# Substitutions in a minibinder against a *Companilactobacillus paralimentarius* acetyltransferase

Target acetyltransferase: MKGAHKMTCQTDLFKLDSRLVDQNQRLLQHLNTGRTCSRETNQLLSEIFGYQLDPTNEIRLPFHTDYGRNIKLGKNIFINCNVTMIDIGTIKIGDDVIIGPDTTLLTTDYSTSKKSQL

Starting minibinder: MSYLNVKPGEIVEFFLDEDGRRFYAKTEDGEIVVVSVDASNLSEEEARRIARREAERLLREER

In silico complex, binder last:
Amino acid sequence: MKGAHKMTCQTDLFKLDSRLVDQNQRLLQHLNTGRTCSRETNQLLSEIFGYQLDPTNEIRLPFHTDYGRNIKLGKNIFINCNVTMIDIGTIKIGDDVIIGPDTTLLTTDYSTSKKSQL
Amino acid sequence: MSYLNVKPGEIVEFFLDEDGRRFYAKTEDGEIVVVSVDASNLSEEEARRIARREAERLLREER
Repeated sequence: MKGAHKMTCQTDLFKLDSRLVDQNQRLLQHLNTGRTCSRETNQLLSEIFGYQLDPTNEIRLPFHTDYGRNIKLGKNIFINCNVTMIDIGTIKIGDDVIIGPDTTLLTTDYSTSKKSQL
Repeated sequence: MSYLNVKPGEIVEFFLDEDGRRFYAKTEDGEIVVVSVDASNLSEEEARRIARREAERLLREER
């Protein structure tokens, strides 16, 4: 079932919607460099994720992701600053999870995955 | 800095410590599920069993 089309970028290789990837990168850039209030931040993140982010969640900035639409968040989640989620595959975060600063979640290691260090 | 890179089907424990709370990740076919388990009064085996059950539930949820 492999696609026969040659790919030159990550979005084609991993079946991501390239237009949405571009749109969400612009939103992330705006979010991470702008002066958004908490309501605006929630709205922008909700647009990036593709669903209404539960208001009990707190995501500190900067926040980084490749796509955004493969991240499924529950409720009462705290994500500290400078967290990166590479959501080529799906990332699901259950309720009450706390993610510390500078954490990177990788669903697909398209560069190298020689070992896991936790 | 920390990162999570695990093999499919593997449950990996990592701490984002807050008063005995433990966070577990499990992957299945390129997915990552992160759950929170209060393990303050549990053996490692018990905590892993609970985490696996919760992670499997989330993997089966559509949203």

All structures and binding effects here are computed rather than measured, and they may be mistaken.

## I32R

Adding I32R to the binder should make binding much weaker. In the parent sequence, I32 lies in the fourth strand, where its backbone hydrogen-bonds to that of target T90 and K92 and its side chain rests against target L105, L106 and T107. The mutant cannot be placed reliably on the target. A long, charged arginine probably suits this largely nonpolar patch poorly, and I32 stays.

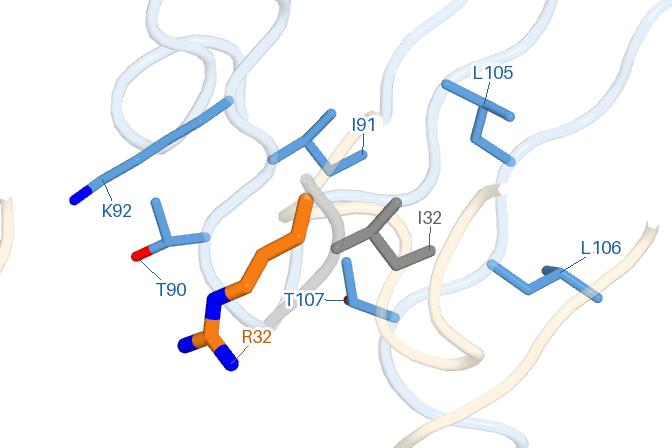
I32R laid onto the parent pose near target T90, K92, L105, L106 and T107, with the old side chain gray, the new one orange and target residues blue. Only one of the repeated predictions is pictured each time, with dashes for its possible hydrogen bonds; the description keeps to bonds found in a majority of the models.

## G30D/L58G

Judged against the parent sequence, the G30D/L58G mutant has a looser predicted hold on the target. Binder G30, in a loop, only grazes target G89, T90 and T107, while L58, in the helix, hydrogen-bonds through its backbone to target K92. The mutant has no dependable pose. Aspartate could crowd the loop, or glycine could loosen the helix, but the effects cannot be separated. Neither is kept.

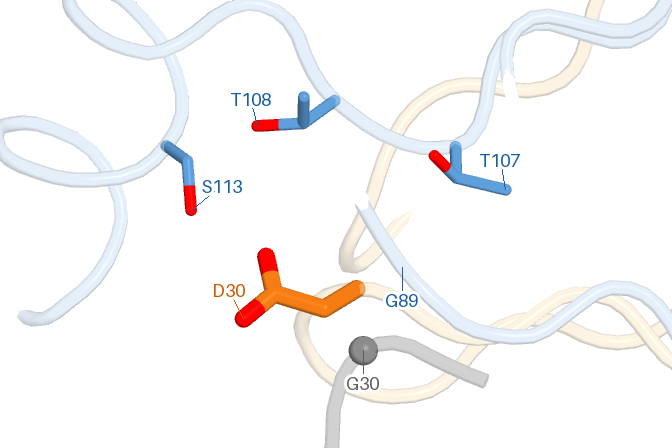
G30D with target G89, T107, T108 and S113.

## V6Q

When V6Q is modeled, the stability of the complex is essentially unaffected. Neither valine nor glutamine at this binder loop position makes a lasting target contact. The pose does shift: binder R22 gains a hydrogen bond to the backbone of target I98 and binder Y24 meets target L105, while binder L4 loses its backbone bond to target T104. These changes may offset one another, and V6Q is not adopted.

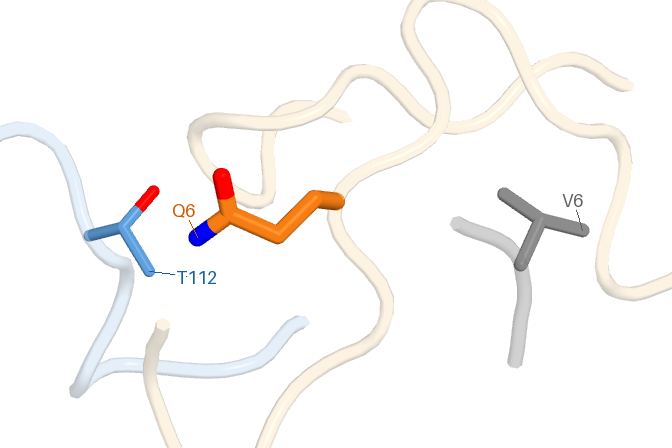
V6Q near target T112, with the old binder laid onto the new pose.

## F23Y/K26F

Given F23Y/K26F, the mutant is expected to far surpass the parent sequence in binding the target. Both positions are in the binder's third strand. Y23 lies against target V97 and I98 as phenylalanine did, keeping an aromatic ring on these nonpolar side chains, and position 26 has no persistent contact before or after.

The binder settles differently, with E31 forming a salt bridge to target K92 and S36 a hydrogen bond to the backbone of target D95, while L4 loses its backbone bond to target T104. The gain may come from this repositioning, but neither substitution can be credited alone. The mutant becomes the parent sequence.

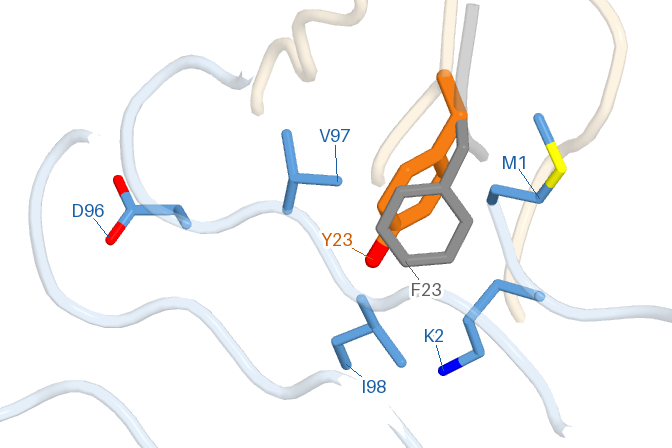
F23Y with target M1, K2, D96, V97 and I98.

## F14L/S40P

If F14L/S40P is engineered into this binder, the target is predicted to find it a looser partner. F14, in the binder's second strand, touches target M1, a contact that leucine does not maintain. Binder loop position 40 has no regular contact as serine or proline. Losing the ring's reach is a plausible cause, although proline could also strain the loop. Both are dropped.

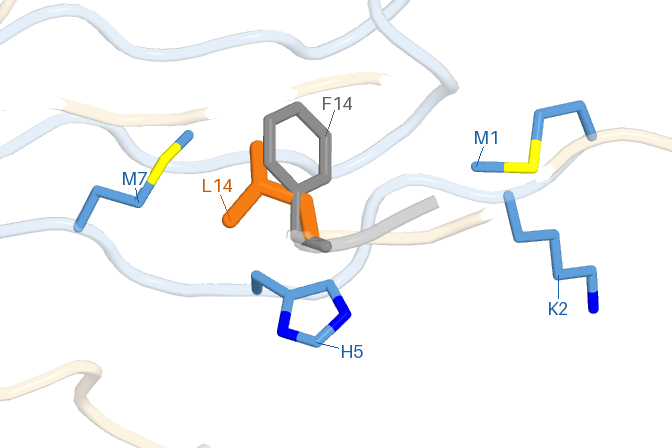
F14L with target M1, K2, H5 and M7.

## D17S/L58D

Adding D17S/L58D should weaken binding greatly. Binder D17, in the second strand, has no stable target contact, whereas L58 supplies the backbone hydrogen bond to target K92. No trustworthy pose emerges for the mutant. Aspartate is a poor helix former and may unsettle the segment that presents this bond, though D17S could also contribute. The parent sequence stands.

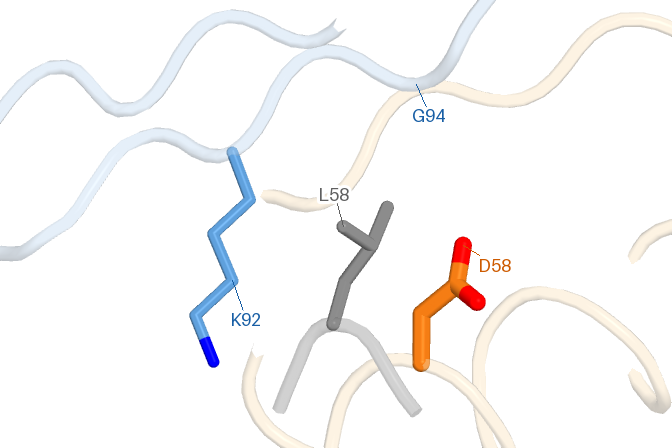
L58D with target K92 and G94.

## V34I

Relative to the parent sequence, the V34I mutant's modeled hold is neither appreciably firmer nor looser. Binder V34, in the fourth strand, forms backbone hydrogen bonds with target K92 and G94 and nestles against target I93 and V97. Isoleucine preserves all of this and also reaches target M7. The site appears to accept a slightly larger branched, nonpolar residue without clear benefit, so valine stays.

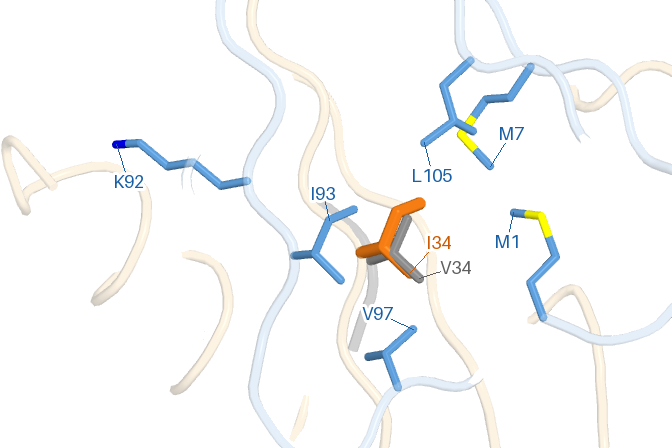
V34I with target M1, M7, K92, I93, V97 and L105.

## V34N

When V34N is modeled, the complex is strongly destabilized. The binder's position on the target becomes uncertain, so the strand pairing with target K92 and G94 can no longer be established. Asparagine likely costs both strand propensity and nonpolar contact with target I93 and V97, which valine and isoleucine each provide. It is not kept.

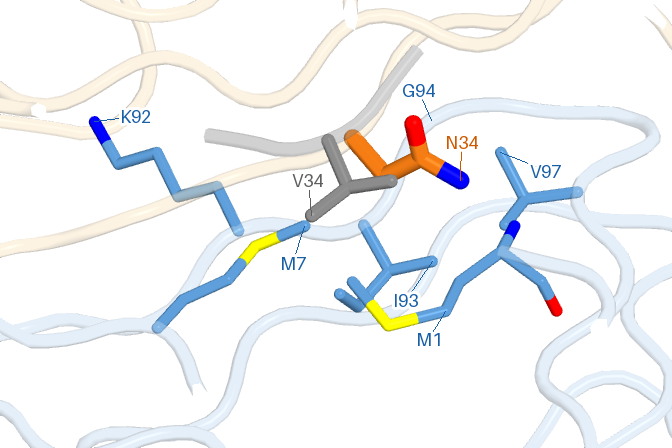
V34N laid onto the parent pose, with target M1, M7, K92, I93, G94 and V97.

## S36V

Given S36V, the mutant is expected to fall short of the parent sequence in binding. S36, in the binder's fourth strand, hydrogen-bonds to the backbone of target D95 and D96 and touches V97. Valine lies against target D96 and V97 but makes neither bond, and binder I32 loses contact with target L105. The exposed backbone of this target loop seems to favor a small hydroxyl over added nonpolar bulk. Serine is retained.

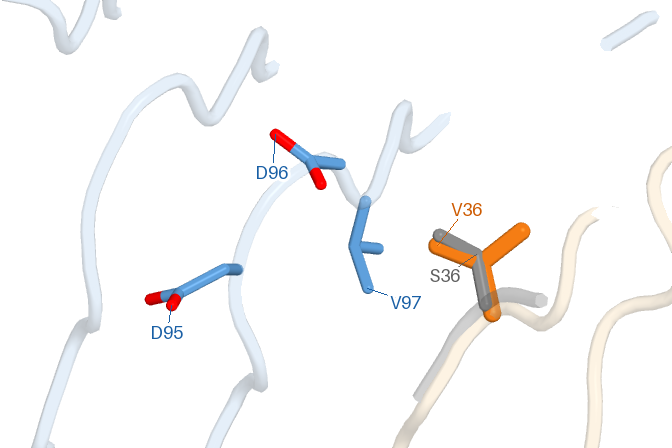
S36V with target D95, D96 and V97.

## I32V/E62R

With I32V/E62R engineered in, the binder is predicted to be a looser partner for the target. In the parent sequence, I32 now contacts target M7, T8, C9, L105, L106 and T107. Valine keeps the backbone bonds to target T90 and K92, but of those other contacts only T107 remains, and the pose shifts. Binder loop position 62 has no sustained contact in either form. Valine may be too short to fill the patch, though the charge reversal at 62 cannot be excluded. Neither is carried forward.

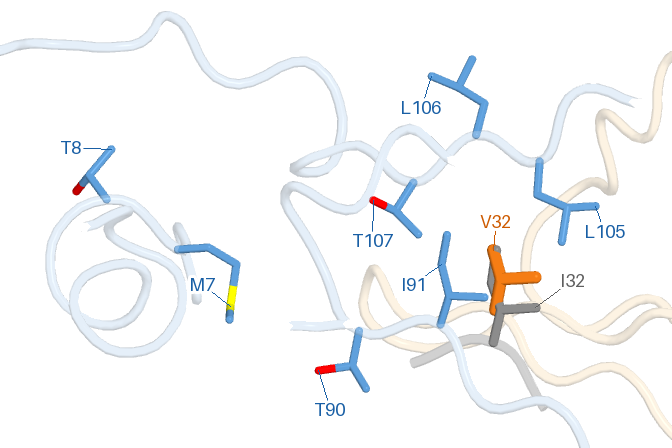
I32V with target M7, T8, T90, I91, L105, L106 and T107.

## V35A/L58F

Adding V35A/L58F should make binding far weaker. Binder V35, in the fourth strand, only brushes target V97, and L58 bonds through its backbone to target K92. The mutant's pose is unreliable, so the contacts do not reveal the cause. Alanine might weaken the pairing strand, or the bulky ring might displace the helix. Both are discarded.

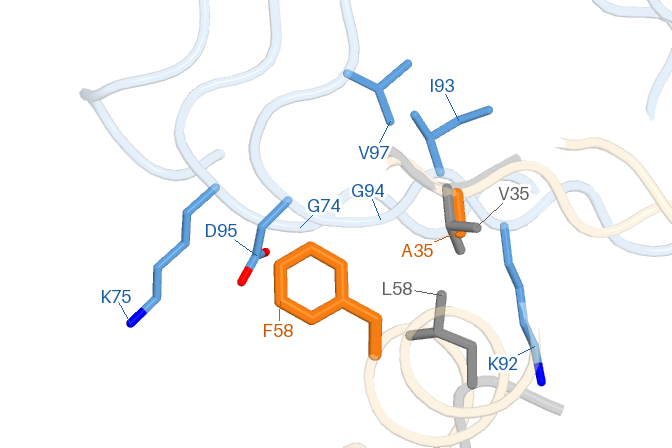
V35A/L58F laid onto the parent pose, with target K92, I93, G94, D95 and V97 among the residues drawn.

## F14Y

Judged against the parent sequence, the F14Y mutant's computed hold is firmer. Binder position 14 exchanges its contact with target M1 for a hydrogen bond to the backbone of target I98, presumably through the new hydroxyl. The pose shifts and the salt bridge between binder E31 and target K92 is lost, yet the new bond appears to outweigh this. F14Y joins the parent sequence.

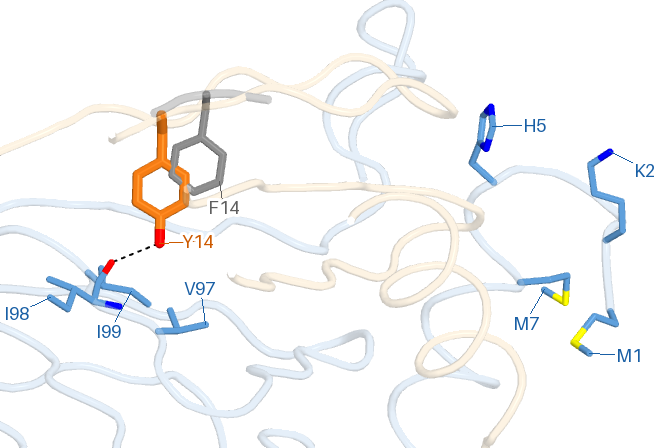
F14Y with target M1, K2, H5, M7, V97, I98 and I99.

## Y14I

When Y14I is modeled, the complex is sharply destabilized. Isoleucine loses the bond to target I98 and finds no lasting replacement. The pose shifts and binder E31 regains its salt bridge to target K92, which does not rescue the mutant. Together with F14L/S40P, this suggests that binder position 14 needs an aromatic ring to reach the target, preferably one bearing a hydroxyl. Y14 stays.

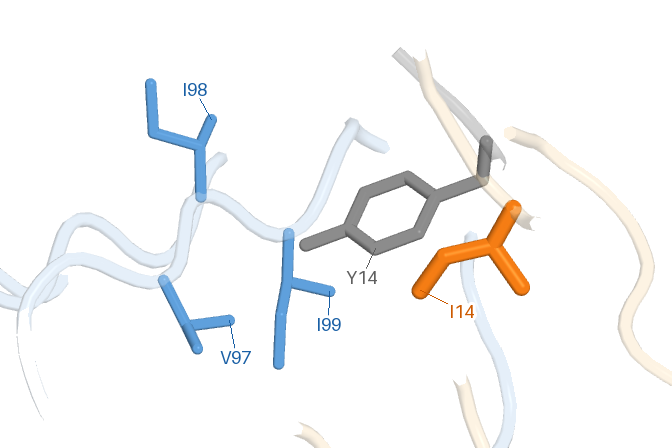
Y14I with target V97, I98 and I99.

## V6P/V34I

Given V6P/V34I, the mutant is expected to surpass the parent sequence in binding. Binder I34 keeps the backbone bonds to target K92 and G94 and the contacts with I93 and V97, and now extends to target L105. Like valine, P6 has no consistent target contact, but the binder's adjoining first strand engages more fully. S2 and L4 gain backbone bonds to target D102 and L106, respectively, and Y3 settles against target L106.

Proline may stiffen the loop in a shape that favors this pairing. However, V34I was neutral only in an earlier parent sequence, so the gain cannot be assigned to V6P alone. Both are carried forward.

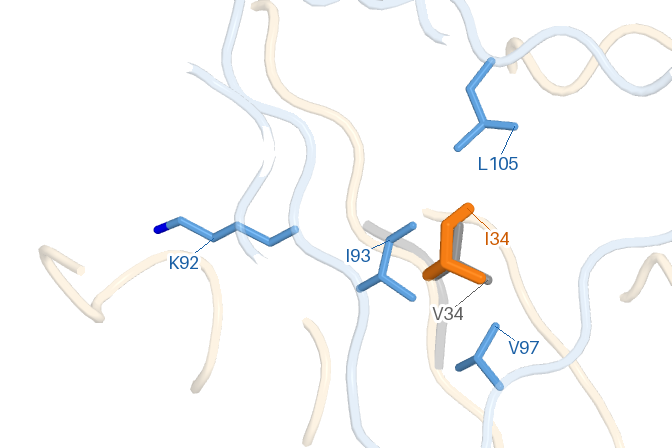
V34I with target K92, I93, V97 and L105.

## L58M

If L58M is engineered into this binder, the target is predicted to find it a largely unchanged partner. Methionine keeps the backbone bond to target K92 and adds contact with target K92 and G94. Like leucine, it is nonpolar, aliphatic and at home in a helix. That may explain why it is tolerated while mutants with glycine, aspartate or phenylalanine here fare poorly, although each of those carries a second substitution. Leucine is retained.

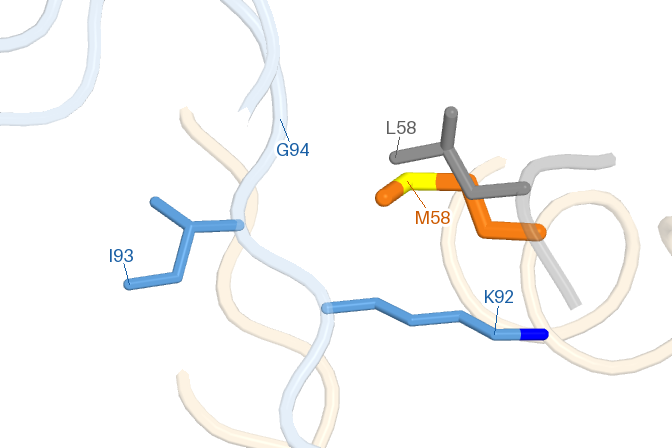
L58M with target K92, I93 and G94.

## L4F/R21N

Adding L4F/R21N should make binding weaker. Binder L4 rests on target T103 and L105 and forms backbone bonds with target T104 and L106. Phenylalanine keeps all but the L106 bond, and neighboring binder N5 also loses contact with target L106.

In the binder's third strand, R21N removes a marginal contact with target D96. Binder S36 now leans on target D96 but loses its hydrogen bonds to the D95 and D96 backbone. Either set of losses could account for the decline, and neither substitution is kept.

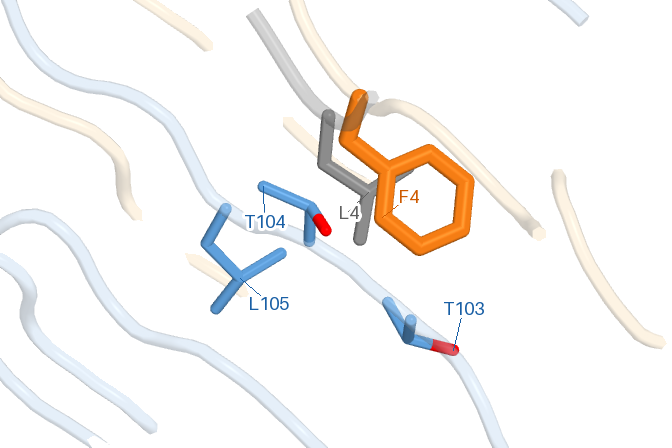
L4F with target T103, T104 and L105.

## L4V

Compared with the parent sequence, the L4V mutant has a looser predicted hold. Valine retains the backbone bond to target T104 and the contact with L105, but loses target T103 and the bond to L106. Binder N5 again parts from target L106. Since a larger and a smaller residue both accompany this fraying, leucine's shape appears to hold the first strand in place best. L4 stays.

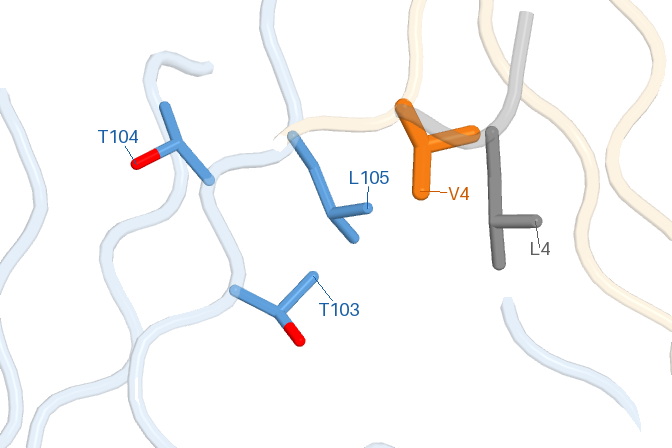
L4V with target T103, T104 and L105.

## Resulting design

The best design overall carries V6P/F14Y/F23Y/K26F/V34I. It is predicted to bind far better than the starting minibinder, with a confidently modeled interface.

Its sequence is: MSYLNPKPGEIVEYFLDEDGRRYYAFTEDGEIVIVSVDASNLSEEEARRIARREAERLLREER

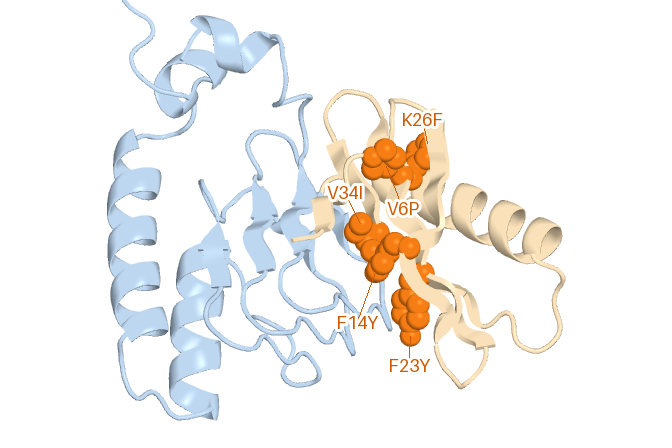
The final complex, with the target pale blue, the binder pale orange and side chains that differ from the start as orange spheres.

## What the target favors

The predictions favor backbone pairing along two target segments: binder S2 and L4 with target D102, T104 and L106, and binder positions 32 and 34 with target T90, K92 and G94. The side chains there do best when nonpolar and closely fitted, with leucine at 4, isoleucine at 32, and isoleucine or valine at 34.

Along target residues 95–98, the models favor hydroxyls that reach the backbone, namely binder Y14 for target I98 and binder S36 for target D95 and D96, plus an aromatic ring at binder 23 over target V97 and I98. Target K92 also bonds to the binder backbone at 58, 59 and 61, and either leucine or methionine suits position 58. Binder P6 and F26 make no steady contact and enter only in paired substitutions, so their individual value is unresolved.

The predictions disfavor arginine at binder 32, asparagine at 34, valine at 4 or 36, and an aliphatic residue at 14. With less certainty, because other substitutions accompany them, they also argue against valine at 32, phenylalanine at 4, and glycine, aspartate or phenylalanine at 58.